# Mutating a minibinder against a DUF6756 family protein

The target is a DUF6756 family protein from a Pelagibius species.

Target sequence: MNTDLLANLRATVETLPAVKELESAKAQALVDNIAQKYVRDRGCIWWWENLAVAARTIDYGDSGAFGTIVKLTGPNPVVSLIVSDDEPEPWPVFKGPLSDVLHVVGEQWFFEYLLVDETENWCIFDTHHNRLVIAGDL

Starting binder: QLNVAALLALAKSPEDAFLILAIIIEHRAEQRFEDEAEDDEDGGRTPRARRKQQLRQRERRIRRQAQ

Here is the predicted structure of the unmutated complex.
């Protein structure tokens, strides 16, 4: 795990009372559920190219990732932010309203992450290719 | 400068307000690391765009090693 990224994420989250970092066991359980439901080869670096289900890709180019995400999800659902960062597991997980989660992401240099529905019915990967990859019921 | 209150006053619905807020957040993110940018070497790219290019270069190296 990139220790500078994690420290900066935590510092930002401390300023946002509605965002919580999940305990390691709960974070692992969530990531396990997503891998089981959506991912064919969990051992790969980029889960978004190894999905076991149909996926939609949106090239957001100059339009920006955040506006595109909001158009997909509608107003301000609670989501989990999984910090994959092109790193092997385990991954930290933060949970809160999408607006606060996007604030957390926006305070950092770019890193790869995925957003997960509160009931695990969809996920959105933001990629270093200026594309979102979407799986599930969204 | 970006006038957040004026932009939000243009929102016709909660969906519009949330979208405008998301755009503002990302706009600020693109500018936040600007003082770390060096001279003409960067070609005017934002720090976030530069990071994505670095990650694409890393990806190419990984894929070559895996062939």
């Amino acid at each position: 795990m990139n220790t500078d990224l994690l420290a900066n994420l935590r510092a930002t989250v401390e300023t946002l009372p509605a965002v919580k970092e999940l305990e390691s066991a709960k974070a692992q359980a969530l990531v396990d559920n997503i891998a089981q439901k959506y991912v064919r080869d969990r051992g790969c670096i980029w889960w978004w190219e190894n999905l076991a289900v149909a996926a939609r890709t949106i090239d957001y180019g100059d339009s920006g990732a955040f506006g595109t995400i909001v158009k997909l999800t509608g107003p301000n659902p609670v989501v989990s932010l999984i910090v994959s960062d092109d790193e092997p597991e385990p991954w930290p997980v933060f949970k809160g309203p999408l607006s606060d989660v996007l604030h957390v992401v926006g305070e950092q240099w770019f890193f790869e992450y995925l957003l997960v529905d509160e009931t695990e019915n969809w996920c959105i990967f933001d990629t270093h290719h200026n594309r979102l990859v979407i799986a599930g019921d969204l | 400068q970006l006038n957040v209150a004026a932009l939000l006053a243009l929102a016709k619905s909660p969906e519009d307000a949330f979208l405008i807020l998301a755009i503002i957040i990302e706009h600020r993110a693109e500018q936040r690391f600007e003082d770390e940018a060096e001279d003409d070497e960067d070609g005017g790219r934002t720090p976030r765009a530069r990071r994505k290019q670095q990650l694409r270069q890393r990806e190419r190296r990984i894929r070559r090693q895996a062939q």

All the structures and binding effects we discuss are predicted by computation, not measured.

## Arg63Leu

We begin with Arg63Leu, which is predicted to impair binding. In the binder's third helix, Arg63 lies against target Trp46 and forms a salt bridge with Glu49. Leucine cannot supply that charge, which may be why the complex becomes uncertain. The starting binder remains our baseline.

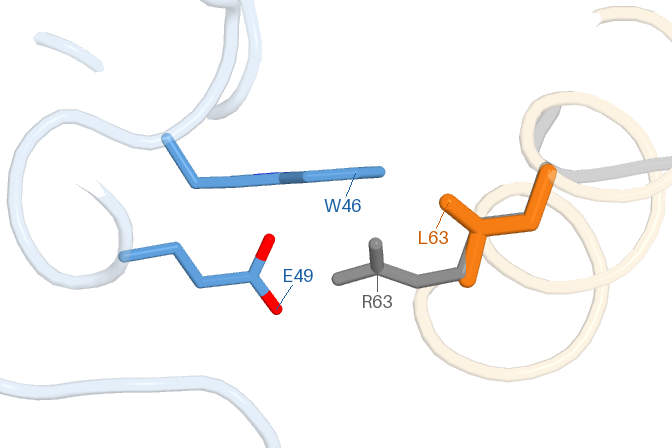
Arg63Leu beside target Trp46 and Glu49, with the old side chain gray, the new one orange and target residues blue. In every panel, a dashed line is a polar contact in that particular model; the text goes by what most predictions agree on, which may be fewer bonds.

## Glu26Lys

Glu26Lys is also expected to hurt. From the second helix, Glu26 touches target Gly64 and Phe66 and hydrogen-bonds to the backbone of Ala65 and Phe66. Lysine's side chain cannot accept hydrogen bonds, a plausible reason why no reliable pose emerges. We discard it.

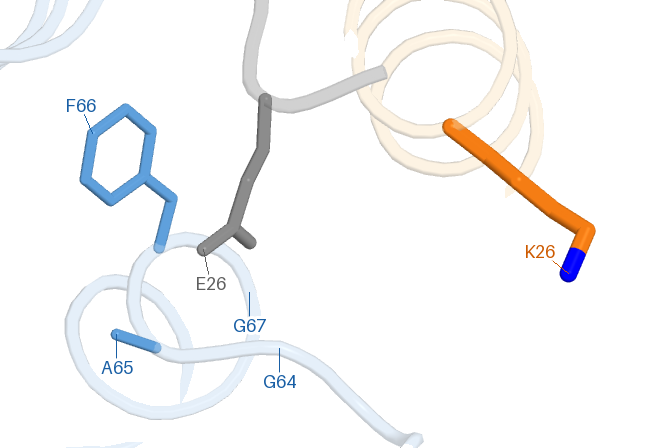
Glu26Lys, overlaid on the earlier pose, near target Gly64, Ala65, Phe66 and Gly67.

## Glu26Ile and Phe33Leu

With Glu26Ile and Phe33Leu together, predicted binding is reduced. Isoleucine cannot make Glu26's hydrogen bonds, and leucine replaces a loop ring that rests on target Glu107, Gln108 and Trp109. The pose is unresolved and either mutation could be responsible, so neither stays.

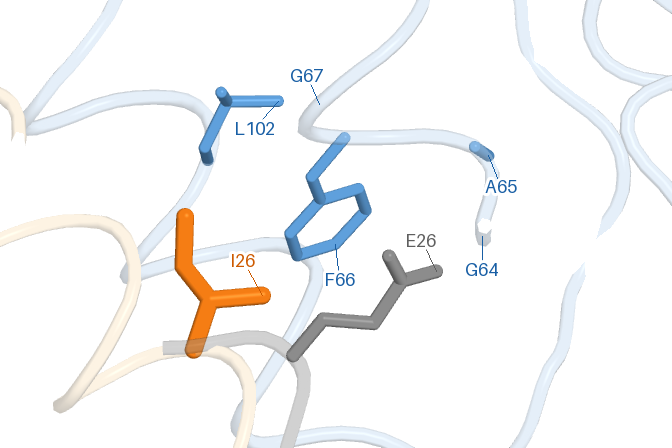
Glu26Ile, overlaid on the earlier pose, near target Gly64 to Gly67 and Leu102.

## Phe33Gly

Phe33Gly leaves predicted binding essentially unchanged. Glycine gives up the ring's contacts with target Glu107, Gln108 and Trp109, so these seem dispensable. The baseline stands.

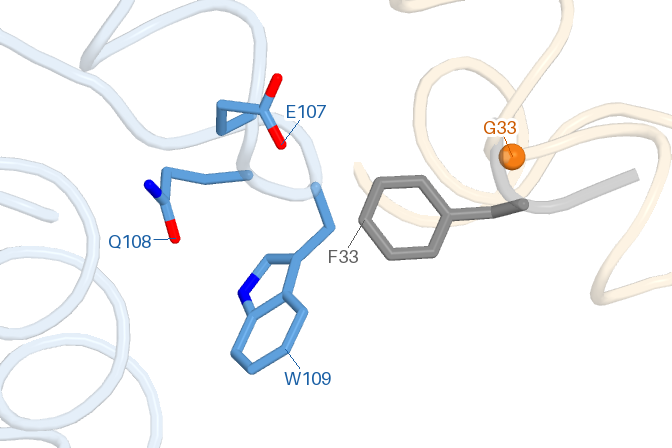
Phe33Gly beside target Glu107, Gln108 and Trp109.

## Phe18Met

Phe18Met is predicted to improve binding. In the second helix, methionine keeps phenylalanine's contacts with target Val70, Pro75, Asn76, Leu98 and Ser99, losing only Gly74. A flexible hydrophobic chain may fit this patch more comfortably than a rigid ring. This becomes the baseline.

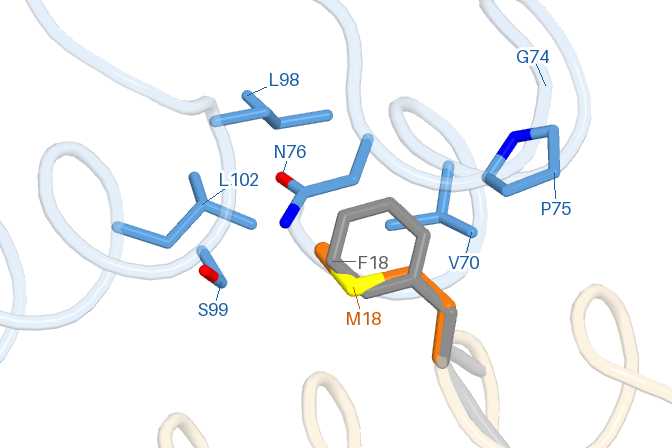
Phe18Met among target residues including Val70, Pro75, Asn76, Leu98 and Ser99.

## Gly43Val

Gly43Val makes no appreciable difference to predicted binding. Neither residue at this binder loop position has a lasting contact with the target, and we keep the baseline.

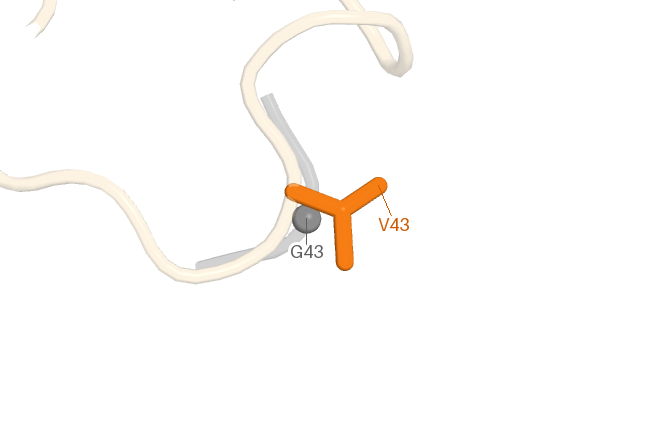
Gly43Val, with no target residue close enough to draw.

## Arg51His

Arg51His is computed to be unfavorable. Arg51, in the third helix, lies along target Trp109 and Phe110, and aromatic rings suit arginine's long chain and flat, charged tip. Shorter, mostly neutral histidine probably cannot substitute. The pose becomes doubtful, and Arg51 stays.

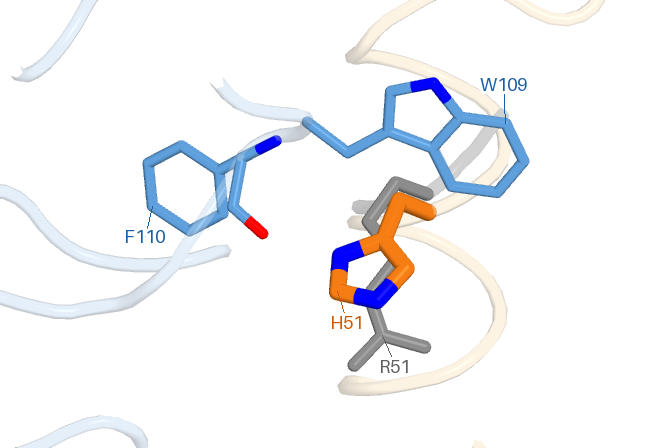
Arg51His beside target Trp109 and Phe110.

## Lys52Met

Next door, Lys52Met is expected to hurt. Lys52 touches target Phe110 and His128 and hydrogen-bonds to Tyr60 and Asn130. Methionine resembles its stem but lacks the amino group, so the polar tip appears to matter. No dependable pose is found, and we retain lysine.

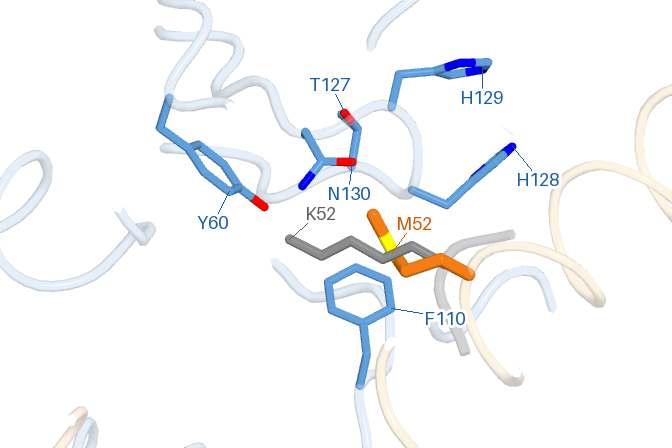
Lys52Met near target residues including Tyr60, Phe110, His128 and Asn130.

## Phe33Gly and Pro47Leu

When Phe33Gly is paired with Pro47Leu, predicted binding is improved. Binder position 33 loses its remaining contact, with target Trp109, and binder Arg56 leaves target His129. Position 47 has no steady target contact before or after, so the contacts don't explain the gain.

Replacing proline might alter the start of the third helix, but Pro47Leu is never tested alone. Both mutations enter the baseline.

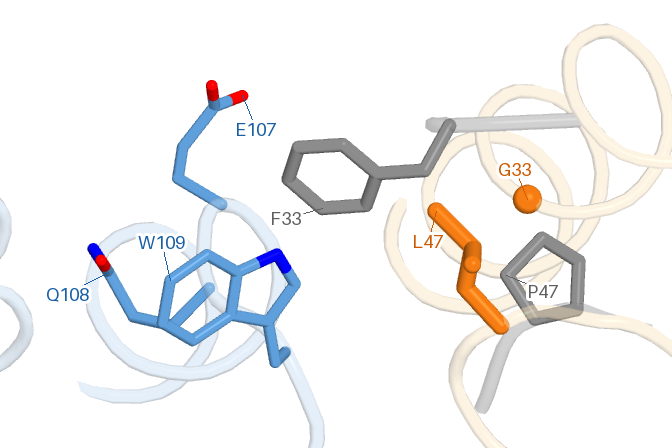
Phe33Gly and Pro47Leu, with target Glu107, Gln108 and Trp109.

## Leu19Phe, Arg48Tyr and Arg58His

Combining Leu19Phe, Arg48Tyr and Arg58His greatly reduces predicted binding. In the baseline, Leu19 touches target Gly67 and Lys71, Arg48 meets Phe110 and hydrogen-bonds to the Gln108 backbone, and Arg58 bonds to the Asp86 backbone. Rings may lack the shape or reach for these roles, but with the pose uncertain we cannot single one out. All are dropped.

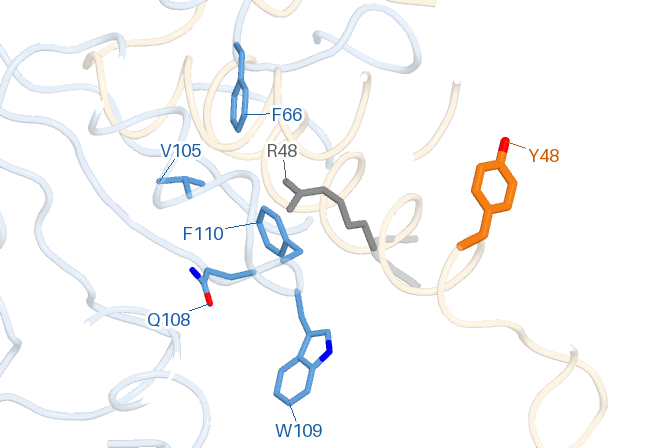
Arg48Tyr, overlaid on the earlier pose, near target Phe66, Val105, Gln108, Trp109 and Phe110.

## Thr46Ser

Thr46Ser is expected to help. Neither residue holds a contact with the target, but nearby binder Arg48 gains a hydrogen bond to the backbone of target Val105. The smaller loop residue may let the third helix settle differently. We carry it forward.

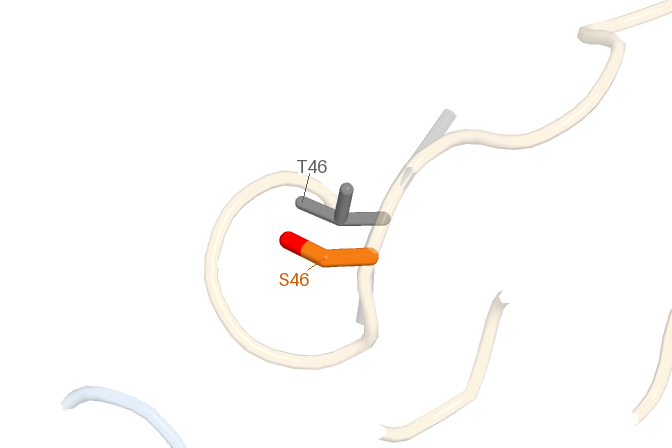
Thr46Ser, with no target residue within drawing range.

## Arg48Asn

Arg48Asn is predicted to impair binding severely. Arginine hydrogen-bonds to the backbone of target Val105 and Gln108 and lies against Trp109 and Phe110. Asparagine reaches only Phe110, touching it and bonding to its backbone. Binder Arg51 also loses target Trp109, while binder Leu21 gains target Ser99.

Polarity alone seems insufficient here without arginine's reach. The baseline is retained.

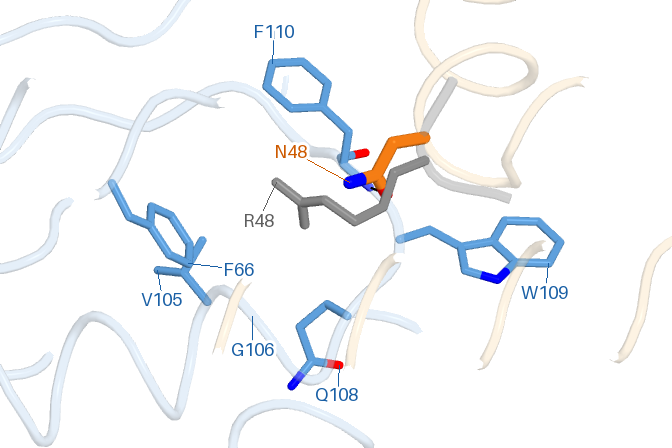
Arg48Asn near target residues including Val105, Gln108, Trp109 and Phe110.

## Lys12Arg, Glu34Ala and Ile62Tyr

With Lys12Arg, Glu34Ala and Ile62Tyr, predicted binding is about unchanged. The first two sit in binder loops without steady target contacts. In the third helix, Tyr62 meets target Ile45 and Trp46 just as isoleucine does, suggesting room for either hydrophobic shape. None is adopted.

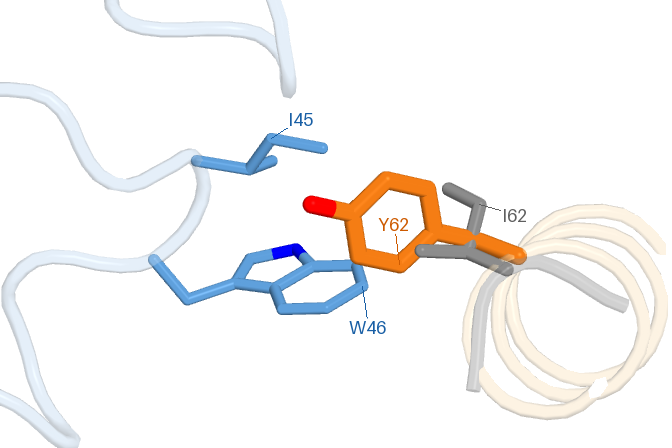
Ile62Tyr beside target Ile45 and Trp46.

## Glu15Trp, Lys52Asn and Glu59Met

The combination of Glu15Trp, Lys52Asn and Glu59Met is computed to be highly unfavorable. Tryptophan adds bulk where Glu15 touches target Pro75. Asparagine may fall short of Lys52's partners, target Tyr60 and Asn130. Methionine replaces Glu59, which rests on target Trp46, and cannot reproduce its hydrogen bonds to His128 and His129. Any of these could explain the lack of a trustworthy pose, and we reject the set.

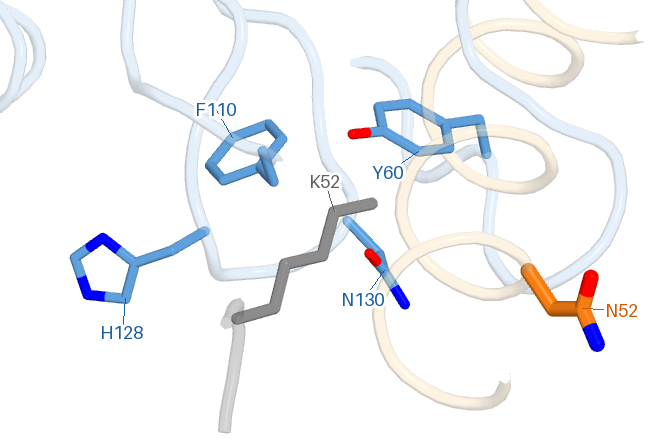
Lys52Asn, overlaid on the earlier pose, near target Tyr60, Phe110, His128 and Asn130.

## Val4Ala, Ala17Tyr and Arg45Leu

Together, Val4Ala, Ala17Tyr and Arg45Leu are predicted to improve binding. They lie in the binder's first helix, second helix and a loop, respectively. None engages the target steadily before or after, so the contacts offer no explanation. All three join the baseline.

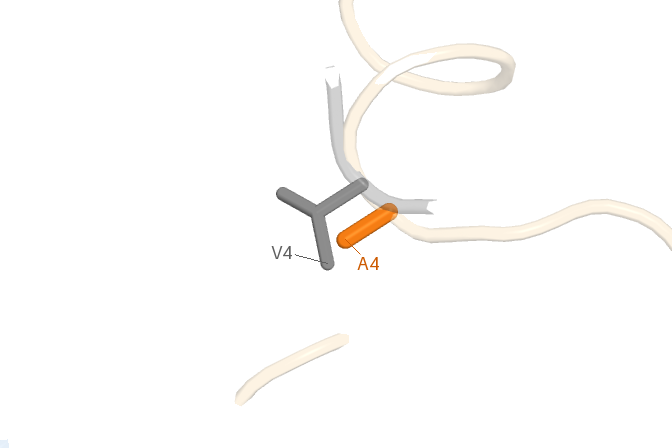
Val4Ala, with no target residue near enough to show.

## Ile23Phe, Glu26Gln and Gly43Val

With Ile23Phe, Glu26Gln and Gly43Val together, predicted binding is improved. Gln26 preserves glutamate's contacts with target Gly64 and Phe66 and its hydrogen bonds to the Ala65 and Phe66 backbone. This suggests the site needs shape and hydrogen bonding more than negative charge.

Binder positions 23 and 43 make no steady target contact either way. Along the second helix, Leu19 trades target Gly67 for Val70, and Leu21 picks up target Ser99. We cannot assign the gain to one mutation, and the set becomes the baseline.

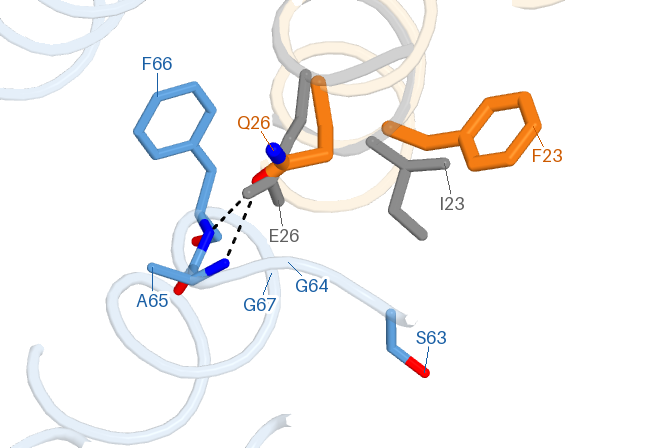
Glu26Gln and Ile23Phe, with target Ser63, Gly64, Ala65, Phe66 and Gly67.

## Pro14Asn

Pro14Asn is computed to be roughly neutral. At the start of the second helix, both residues touch target Pro75, so this contact seems not to require proline's ring. The baseline stays.

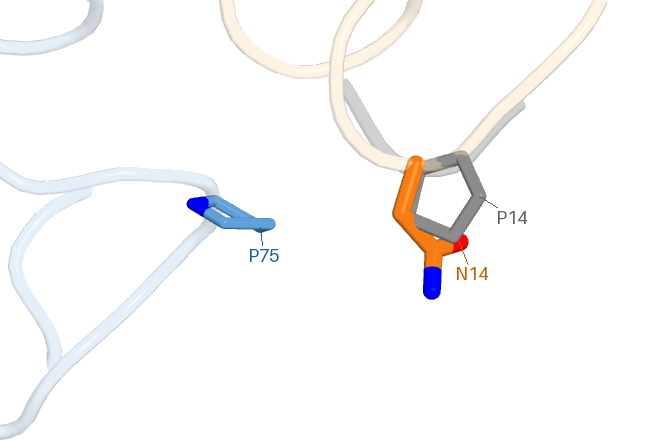
Pro14Asn beside target Pro75.

## Ala29Met

Ala29Met is expected to hurt badly. In the second helix, alanine sits against target Gly106, and methionine keeps that contact while adding Phe66. But binder Gln26 loses its hydrogen bond to the target's Phe66 backbone, and binder Arg48 loses target Trp109. The extra bulk probably wedges a close fit apart, so we keep alanine.

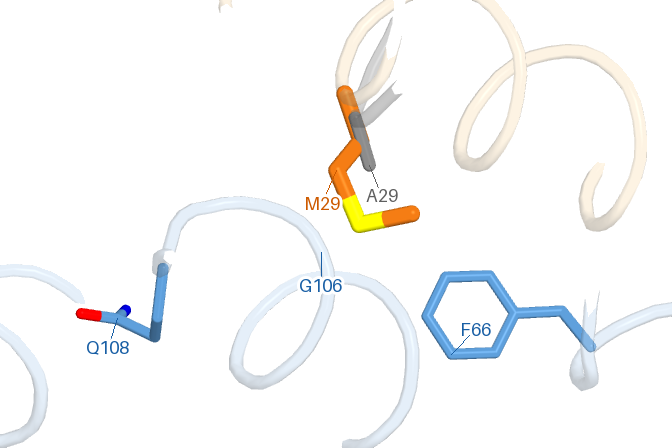
Ala29Met near target Phe66, Gly106 and Gln108.

## The resulting binder

The best design overall is the baseline completed by Ile23Phe, Glu26Gln and Gly43Val. It also carries Val4Ala, Ala17Tyr, Phe18Met, Phe33Gly, Arg45Leu, Thr46Ser and Pro47Leu. Its predicted binding is far better than the starting binder's, and its interface is modelled with confidence.

Final sequence: QLNAAALLALAKSPEDYMLILAFIIQHRAEQRGEDEAEDDEDVGLSLRARRKQQLRQRERRIRRQAQ

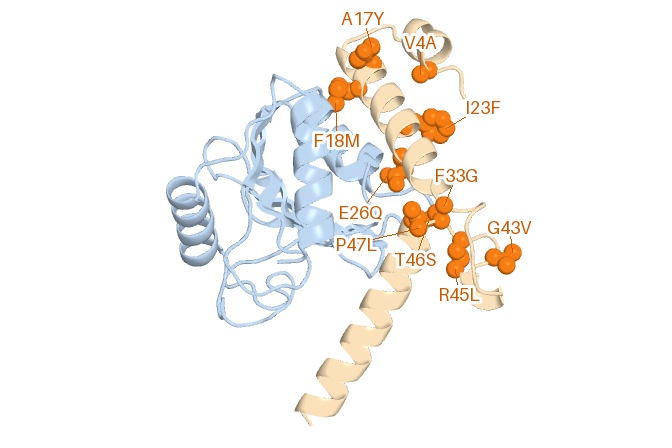
The final complex, with the target pale blue, the binder pale orange and side chains that differ from the start as orange spheres.

## What this target wants

On the binder's second helix, the predictions favor flexible, hydrophobic Met18 against target Val70, Pro75 and Leu98, and small Ala29 against Gly106. At binder position 26, they favor glutamine or glutamate, hydrogen-bonding to the target's Ala65 and Phe66 backbone.

On the third helix, they favor long, charged side chains. Binder Arg48 and Arg51 cover target Trp109 and Phe110, although Arg48's backbone hydrogen bonds are absent from the final model. Binder Lys52 bonds to target Tyr60 and Asn130, and binder Arg63 pairs with target Glu49. Binder Arg58, facing target Asp86, and binder Glu59, facing target His128 and His129, look worth keeping, though neither is tested alone.

Binder positions 14, 33 and 62 appear tolerant, and several predicted gains come from mutations outside the contact surface. The predictions argue against lysine at binder position 26, bulk at 29, shorter side chains at 48 and 51, and nonpolar replacements at 52 and 63.